The target is an RNase H type-1 domain-containing protein from Candidatus Cloacimonadota.

Target sequence: MNNNTYDIFFDGASRGNPGPSGAGAIVIHNGKPYLILSKYIGITTNNVAEYTALKEILLKLEPIIKDKKDIGLIIKCDSELVSKQLTGVYKIKNERLKYLAKGILKTLKRYGNWSITHIPREMNQIADSLATSAIKNALIALKTK

Starting minibinder sequence: MTLEERYELTKRQIDEATEEAWKEYGDENGNEMVYPVGKPSPPIDRLMFLATALPEIYEAMKQ

This is the structural model for those sequences.
């Protein structure tokens, strides 16, 4: 395994569908945390939140690693639907998800070596915690204003 | 402590570490927390340790 491999875990959370939603993601490199995101993304659906989490972490990661050679991205999520839609196994009918997927896949083309796989929810608990905490922290901030 | 109790405790500890990371890296409006590469951070290191432990506890519970 080359030393330019990045493991990316992502998840979305929503309180209601639609409802207040959060995006969570972690990048691991050389066995260590490399980049973490927890972001409130407003009122939306759970599937949009999951796609947004991957889009946002890729946007933050790209400027950090853009000049490295032979980058590999190993991307993992606990949604079978999302993983199969992004890998072309399932058709995407929802127009907003199509738009998000197109942007994600355009970004992934730059790397050349990437995979997206479905993992058990129990293996995605950091990304889940990051997604749900984003909602919690946004709602707390609104109450204290 | 049962394996189920250890699993639930570990999940709570993950959430606690996430909230500690928010205190350190969260923006003032509660909209975004970003951990930047290369900075030591005790709550992030704790998250990594706990993330390793949780799947092991879950697999033990299935046996």
């Amino acid at each position: 395994m080359n030393n330019n491999t990045y493991d990316i875990f992502f998840d979305g959370a929503s309180r209601g569908n639609p409802g207040p939603s959060g995006a969570g993601a972690i990048v691991i490199h050389n066995g260590k945390p490399y980049l973490i995101l927890s972001k409130y993304i407003g009122i939306t659906t759970n599937n949009v939140a999951e796609y947004t989490a991957l889009k946002e972490i890729l946007l933050k990661l790209e400027p950090i690693i853009k000049d490295k050679k032979d980058i590999g991205l190993i991307i993992k999520c606990d949604s079978e639907l999302v993983s199969k839609q992004l890998t072309g196994v399932y058709k995407i009918k929802n127009e907003r998800l199509k738009y998000l997927a197109k942007g994600i896949l355009k970004t992934l083309k730059r790397y050349g070596n990437w995979s997206i796989t479905h993992i058990p929810r129990e293996m995605n608990q950091i990304a889940d915690s990051l997604a749900t905490s984003a909602i919690k922290n946004a709602l707390i901030a609104l109450k204290t204003k | 402590m049962t394996l189920e109790e250890r699993y639930e405790l570990t999940k709570r500890q993950i959430d606690e570490a996430t909230e500690e990371a928010w205190k350190e890296y969260g923006d003032e409006n509660g909209n975004e927390m970003v951990y930047p590469v290369g900075k030591p951070s005790p709550p992030i290191d704790r998250l990594m340790f706990l993330a390793t432990a949780l799947p092991e506890i879950y697999e033990a519970m299935k046996q």

Every structure and effect on binding described here is a computed estimate, and none has been measured.

Trial 1, M48F, leaves predicted binding about the same. Met48, in the binder's second helix, rests on the target's Ile28 and Pro33, and phenylalanine keeps both contacts while reaching Gly31. This nonpolar patch seems to accept a ring without rewarding it, and the parent sequence keeps Met48.

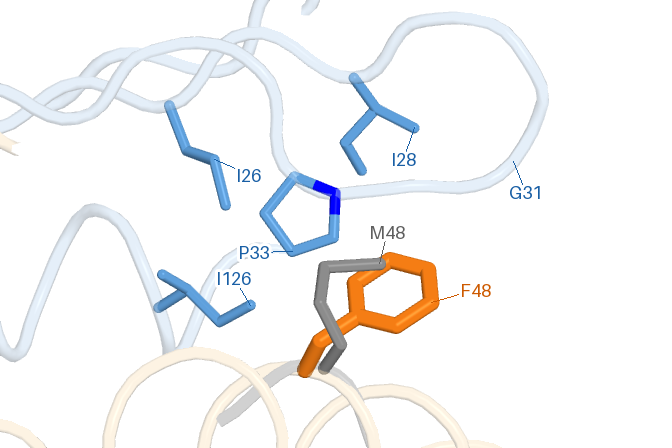
M48F beside target Ile28, Gly31 and Pro33, with the old side chain in gray, the new one in orange and target residues in blue. These views use one predicted model apiece and draw its polar contacts as dashes; only those that persist from model to model count as bonds in the text.

Trial 2, W22L, also makes no appreciable predicted difference. Trp22, in the first helix, hydrogen-bonds to the target's Ser38 and Ser133 and lies against Ala134 and Asn137. Leucine only touches Ser38, and two backbone hydrogen bonds elsewhere disappear. A new bond from binder Glu19 to target Ser133 may compensate in part. Trp22 stays.

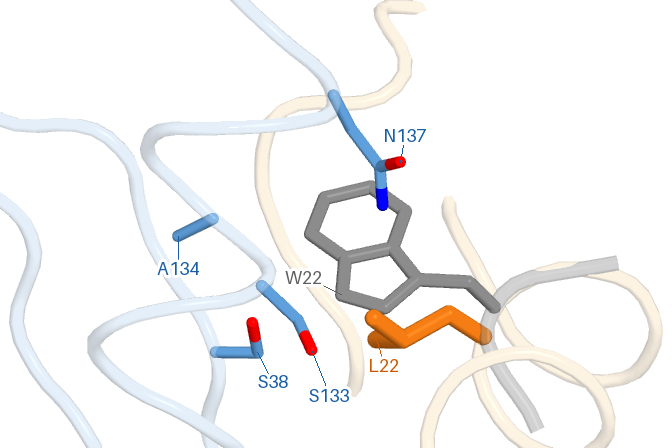
W22L with target Ser38, Ser133, Ala134 and Asn137.

Trial 3, L47Y/L54Y, gives a predicted loss. These second-helix leucines sit against the target's Ile126 and Gln125, respectively, whereas neither tyrosine finds a lasting contact. Binder Ile14 picks up both target residues, but binder Tyr35 loses much of its packing. The rings may be too bulky, though either edit could be responsible.

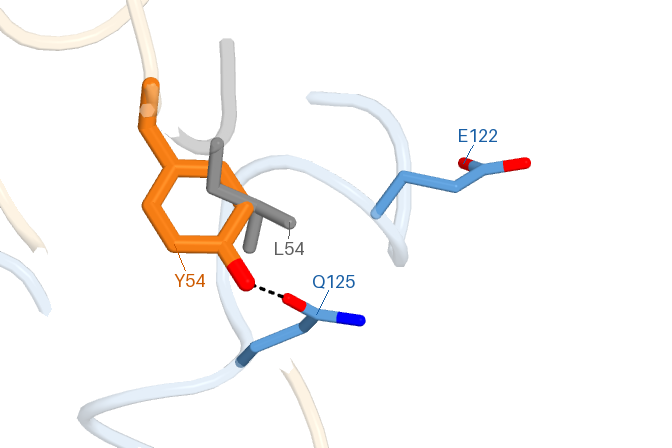
L54Y near target Glu122 and Gln125, with the old binder laid onto the new pose.

Trial 4, D15S/G30W, is neutral in the prediction. Serine at 15, in the first helix, is shorter than aspartate and gives up the hydrogen bond to target Ser129. In the binder's loop, tryptophan replaces Gly30's backbone bond to target Ala138 with packing on Asn137 and Ala141. The effects may cancel or both be small, and neither edit is kept.

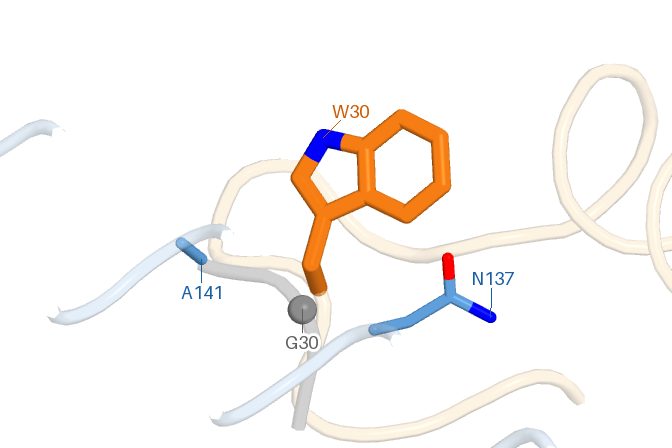
G30W with target Asn137 and Ala141.

In trial 5, E32N/Y58T, predicted binding holds level. Glu32, on the binder's strand, forms salt bridges with the target's Lys39 and Lys60, while uncharged asparagine merely touches Lys39. Threonine at 58, in the second helix, still meets target Glu122. The salt bridges appear dispensable, perhaps because water competes for those charges. The parent sequence is unchanged.

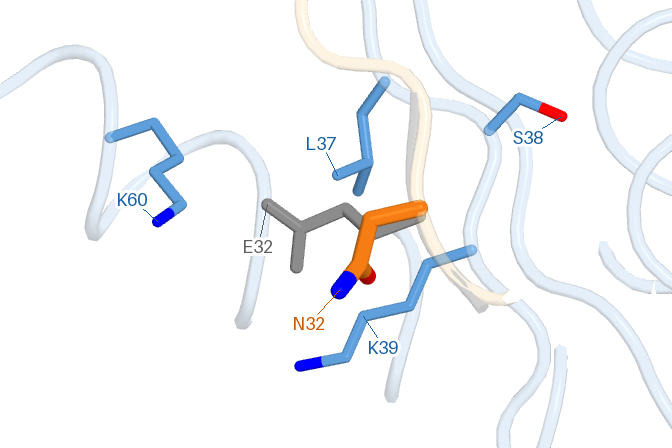
E32N with target Leu37, Ser38, Lys39 and Lys60.

Trial 6, T18E/A51E, brings a large predicted loss. Thr18, in the first helix, hydrogen-bonds to target Ser129 and packs on Leu130, and Ala51, in the second, touches Ile126. Both glutamates bond to Ser129, and Glu18 pairs with target Lys136, but those two nonpolar contacts vanish, along with hydrogen bonds from binder Asp15, Glu19 and Trp22. Long, charged side chains probably fit poorly against this target helix, although the blame cannot be divided.

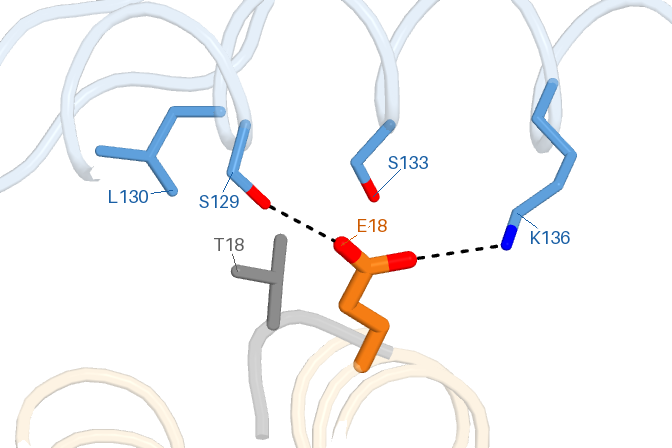
T18E with target Ser129, Leu130, Ser133 and Lys136.

Trial 7, I14V/A51S, yields neither a predicted gain nor a loss. Ile14, in the first helix, only grazes the target's Gln125 and Ser129, and valine settles against Ile126. Serine at 51 keeps alanine's contact with that same isoleucine, suggesting that a little polarity is acceptable in a small side chain. Neither edit is adopted.

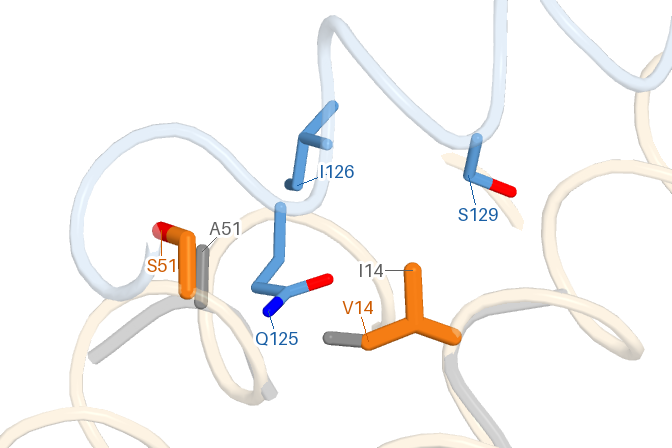
I14V/A51S with target Gln125, Ile126 and Ser129.

Trial 8, I14A/I44V, results in a predicted loss. Ala14 makes a backbone hydrogen bond to target Ser129, and Val44, in the second helix, retains isoleucine's contacts with the target's Pro33 and Ile36. Binder Ala51, however, comes away from target Ile126. Trimming two hydrophobic residues may loosen the interface or the binder's own core, but the contacts do not settle which.

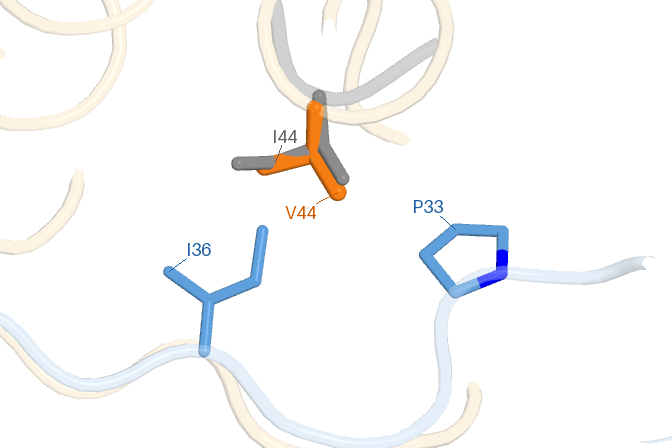
I44V with target Pro33 and Ile36.

Trial 9, M33R, causes a large predicted loss. Met33, on the binder's strand, pairs through its backbone with target Ser38 and lays its side chain on Ile36 and Ser38. Arginine preserves the backbone bond but none of the packing, and binder Gly30 loses its bond to target Ala138. This site likely needs a nonpolar side chain to cover Ile36, a job that suits a charged one poorly.

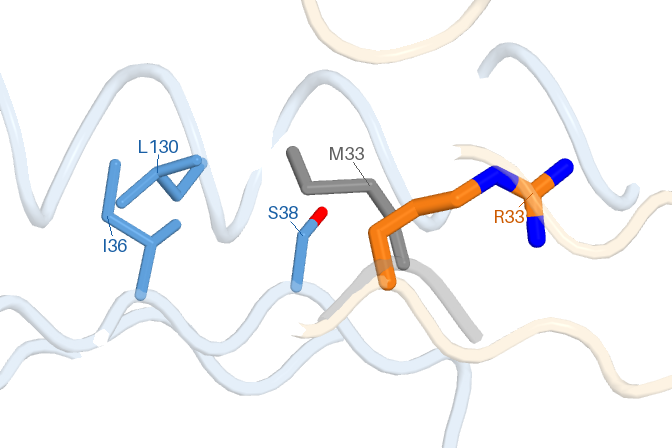
M33R with target Ile36, Ser38 and Leu130.

Trial 10, N31V/P55T, produces a predicted gain. Valine, just before the binder's strand, keeps Asn31's backbone bond to target Tyr40. In the second helix, Thr55 touches target Met123 less than proline did, while binder Tyr58 now packs on it. Valine favors an extended backbone, and removing proline may relax the helix, so either edit could help. Both enter the parent sequence.

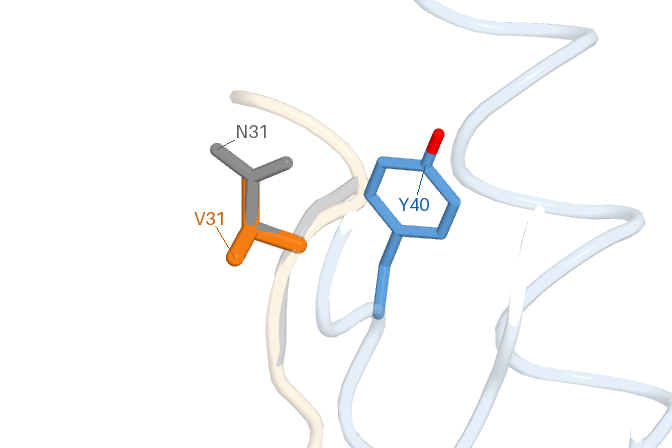
N31V with target Tyr40.

With trial 11, P36Y, comes a predicted gain. Pro36, on the binder's strand, only brushes target Tyr34, whereas tyrosine reaches the target's Leu35 and Ile64. The ring plausibly covers hydrophobic surface that proline left unused, and tyrosine also suits a strand better. Tyr36 is carried forward.

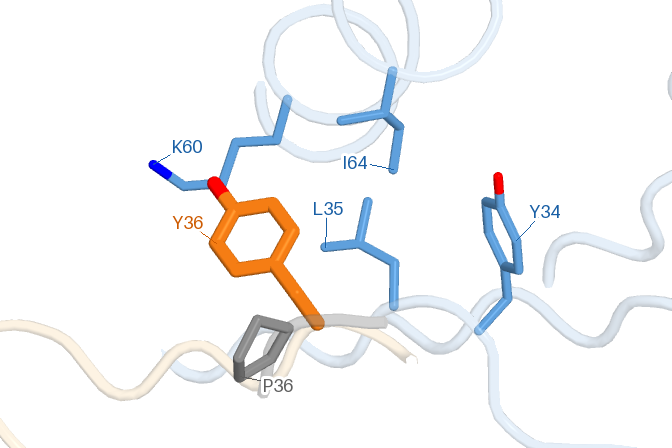
P36Y with target Tyr34, Leu35, Lys60 and Ile64.

Trial 12, V37P, does not move the prediction appreciably. Val37, in the loop after the binder's strand, packs on target Tyr34 and bonds to its backbone. Proline has no amide hydrogen to donate and loses that bond, but keeps the packing and adds target Ile64. The exchange looks even, and Val37 stays.

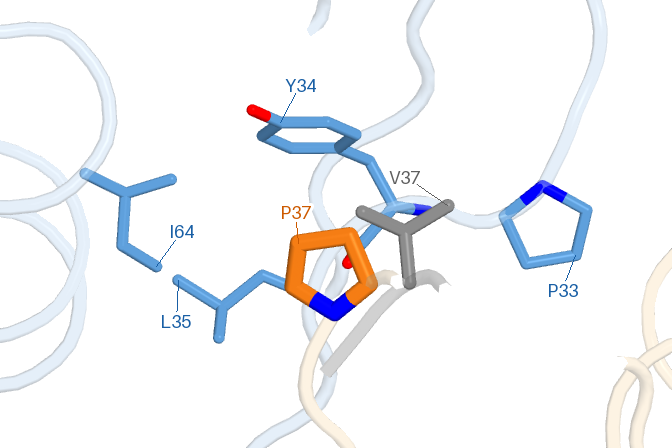
V37P with target Pro33, Tyr34, Leu35 and Ile64.

Trial 13, V37P/M48L, is a predicted tie with the parent sequence. Pro37 again trades the backbone bond for contact with target Ile64. Leu48 holds methionine's contacts with the target's Ile28 and Pro33 and adds Lys32. Leucine seems an equivalent hydrophobic filler, and the pair is not kept.

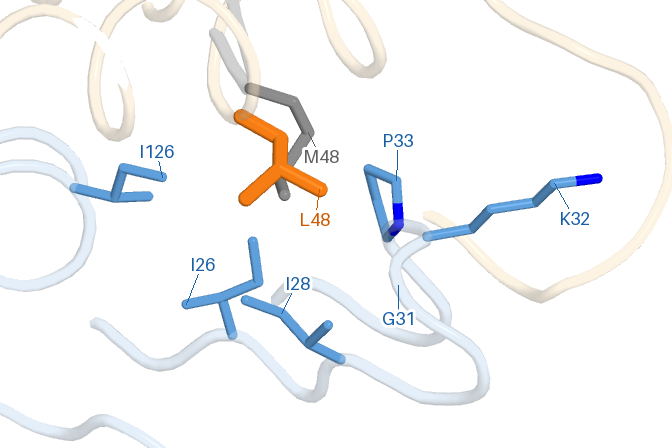
M48L with target Ile28, Lys32, Pro33 and their neighbors.

For trial 14, L54N, the result is a predicted loss. Asparagine stays against target Gln125, as leucine did, and even adds a hydrogen bond to it. The contacts do not explain the loss, though in these surroundings the bond may not repay the removal of a hydrophobic, helix-favoring residue.

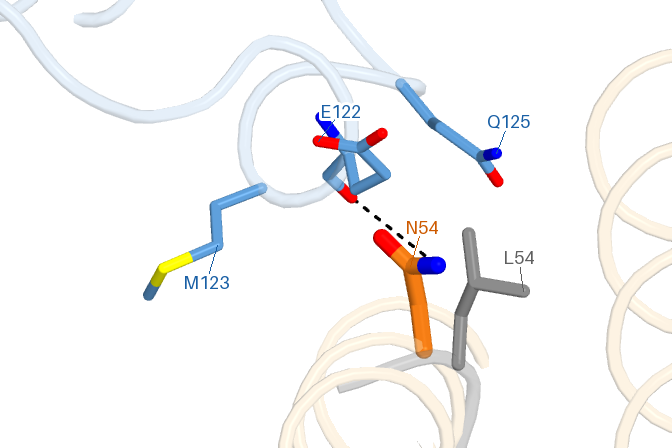
L54N with target Glu122, Met123 and Gln125.

Trial 15, T18Q, leads to a predicted loss. Glutamine keeps threonine's contacts with the target's Ser129 and Leu130 and extends to Ser133. Along the same binder helix, however, Tyr7, Lys11 and Asp15 lose contacts with the target's Glu122, Gln125 and Ser129, respectively. As may have happened with glutamate, a longer side chain at 18 seems to unseat its neighbors.

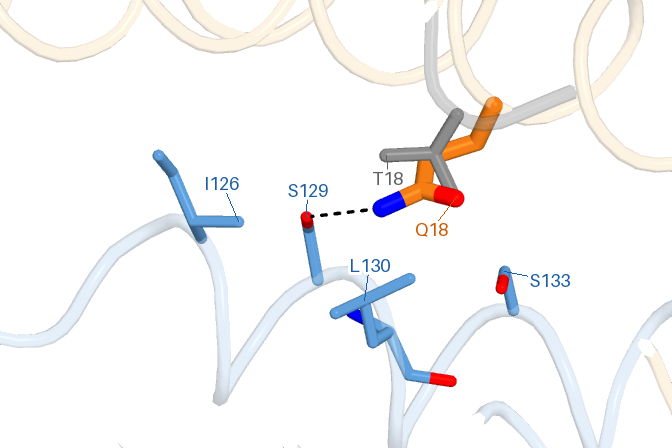
T18Q with target Ile126, Ser129, Leu130 and Ser133.

Trial 16, M48L alone, shows no predicted change. Leucine again covers the target's Ile28, Lys32 and Pro33, while binder Tyr35 loses its packing on target Ile36. Methionine, leucine and phenylalanine thus appear interchangeable here, and Met48 remains.

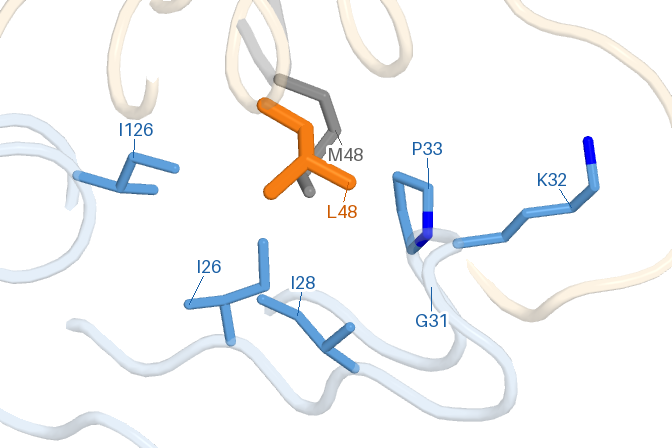
M48L with target Ile28, Gly31, Lys32 and Pro33 among the residues drawn.

Trial 17, A51G/L54N, delivers a predicted gain. Glycine nearly gives up alanine's contact with target Ile126, and Asn54 rests on Gln125 without the hydrogen bond seen earlier. Binder Leu47 now packs on Ile126, binder Ile14 meets Gln125, and binder Tyr7 bonds to the backbone of target Glu122. Since L54N alone is a predicted loss on the same parent sequence, A51G makes the difference, perhaps by letting both helices settle closer to the target. Glycine is untested alone, and the two edits are kept together.

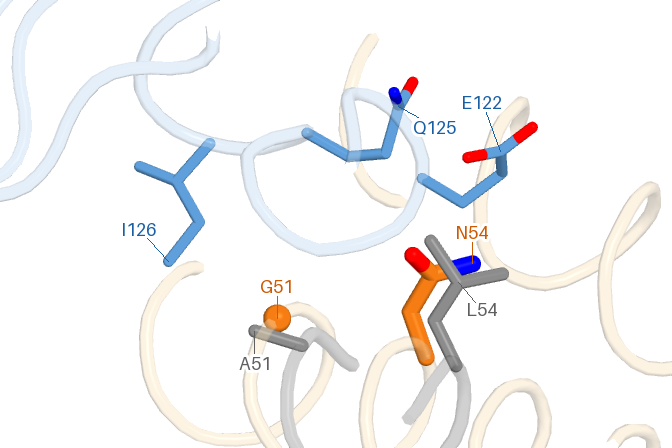
A51G/L54N with target Glu122, Gln125 and Ile126.

Trial 18, G30L/E32T, leaves the prediction essentially where it was. Like tryptophan before it, Leu30 swaps the backbone bond to target Ala138 for packing on Asn137 and Ala141. Thr32 keeps only a contact with target Lys39, losing both salt bridges but also the nearby like charge of target Glu56. Both positions again seem tolerant, and the parent sequence stands.

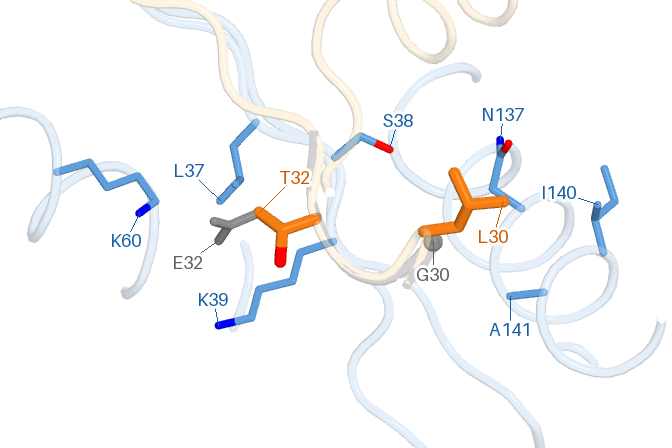
G30L/E32T with target Lys39, Lys60, Asn137, Ala141 and nearby residues.

The best design is that of trial 17. It carries N31V/P36Y/A51G/L54N/P55T and shows a large predicted gain over the start, with a confidently modelled interface.

Final sequence: MTLEERYELTKRQIDEATEEAWKEYGDENGVEMVYYVGKPSPPIDRLMFLGTANTEIYEAMKQ

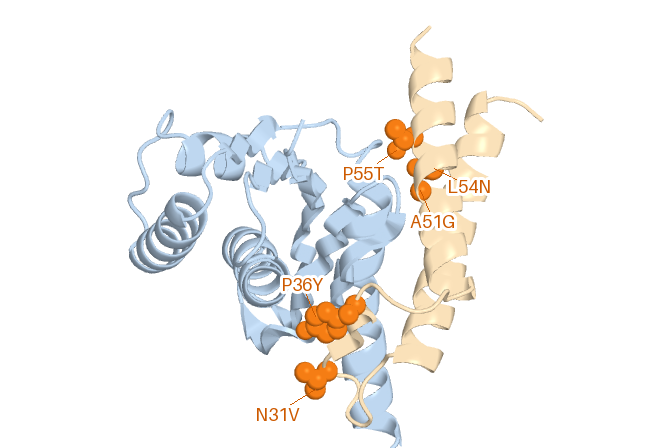
The final complex, with the target in pale blue, the binder in pale orange and side chains that differ from the start as orange spheres.

The predictions favor a binder that pairs backbone to backbone with the target from Tyr34 to Tyr40, using binder positions 31, 33, 35 and 37, and covers the adjacent hydrophobic surface. The clearest side-chain preferences are methionine over arginine at binder position 33, against target Ile36, and tyrosine over proline at 36, against Leu35 and Ile64. Binder position 48 accepts several sizable nonpolar residues over target Ile28 and Pro33. Val31 and Thr55 are favored as a pair.

Against the target's Gln125 to Leu130, the predictions favor compact residues: threonine at binder position 18, and glycine at 51 together with asparagine at 54, with Ile14 and Leu47 packing alongside. They disfavor long polar side chains at 18, glutamates at both 18 and 51, tyrosines at both 47 and 54, joint trimming of 14 and 44, and Asn54 without Gly51. Binder positions 22, 30, 32 and 37 tolerate the substitutions tried, and an added hydrogen bond or salt bridge is no assurance of a predicted gain.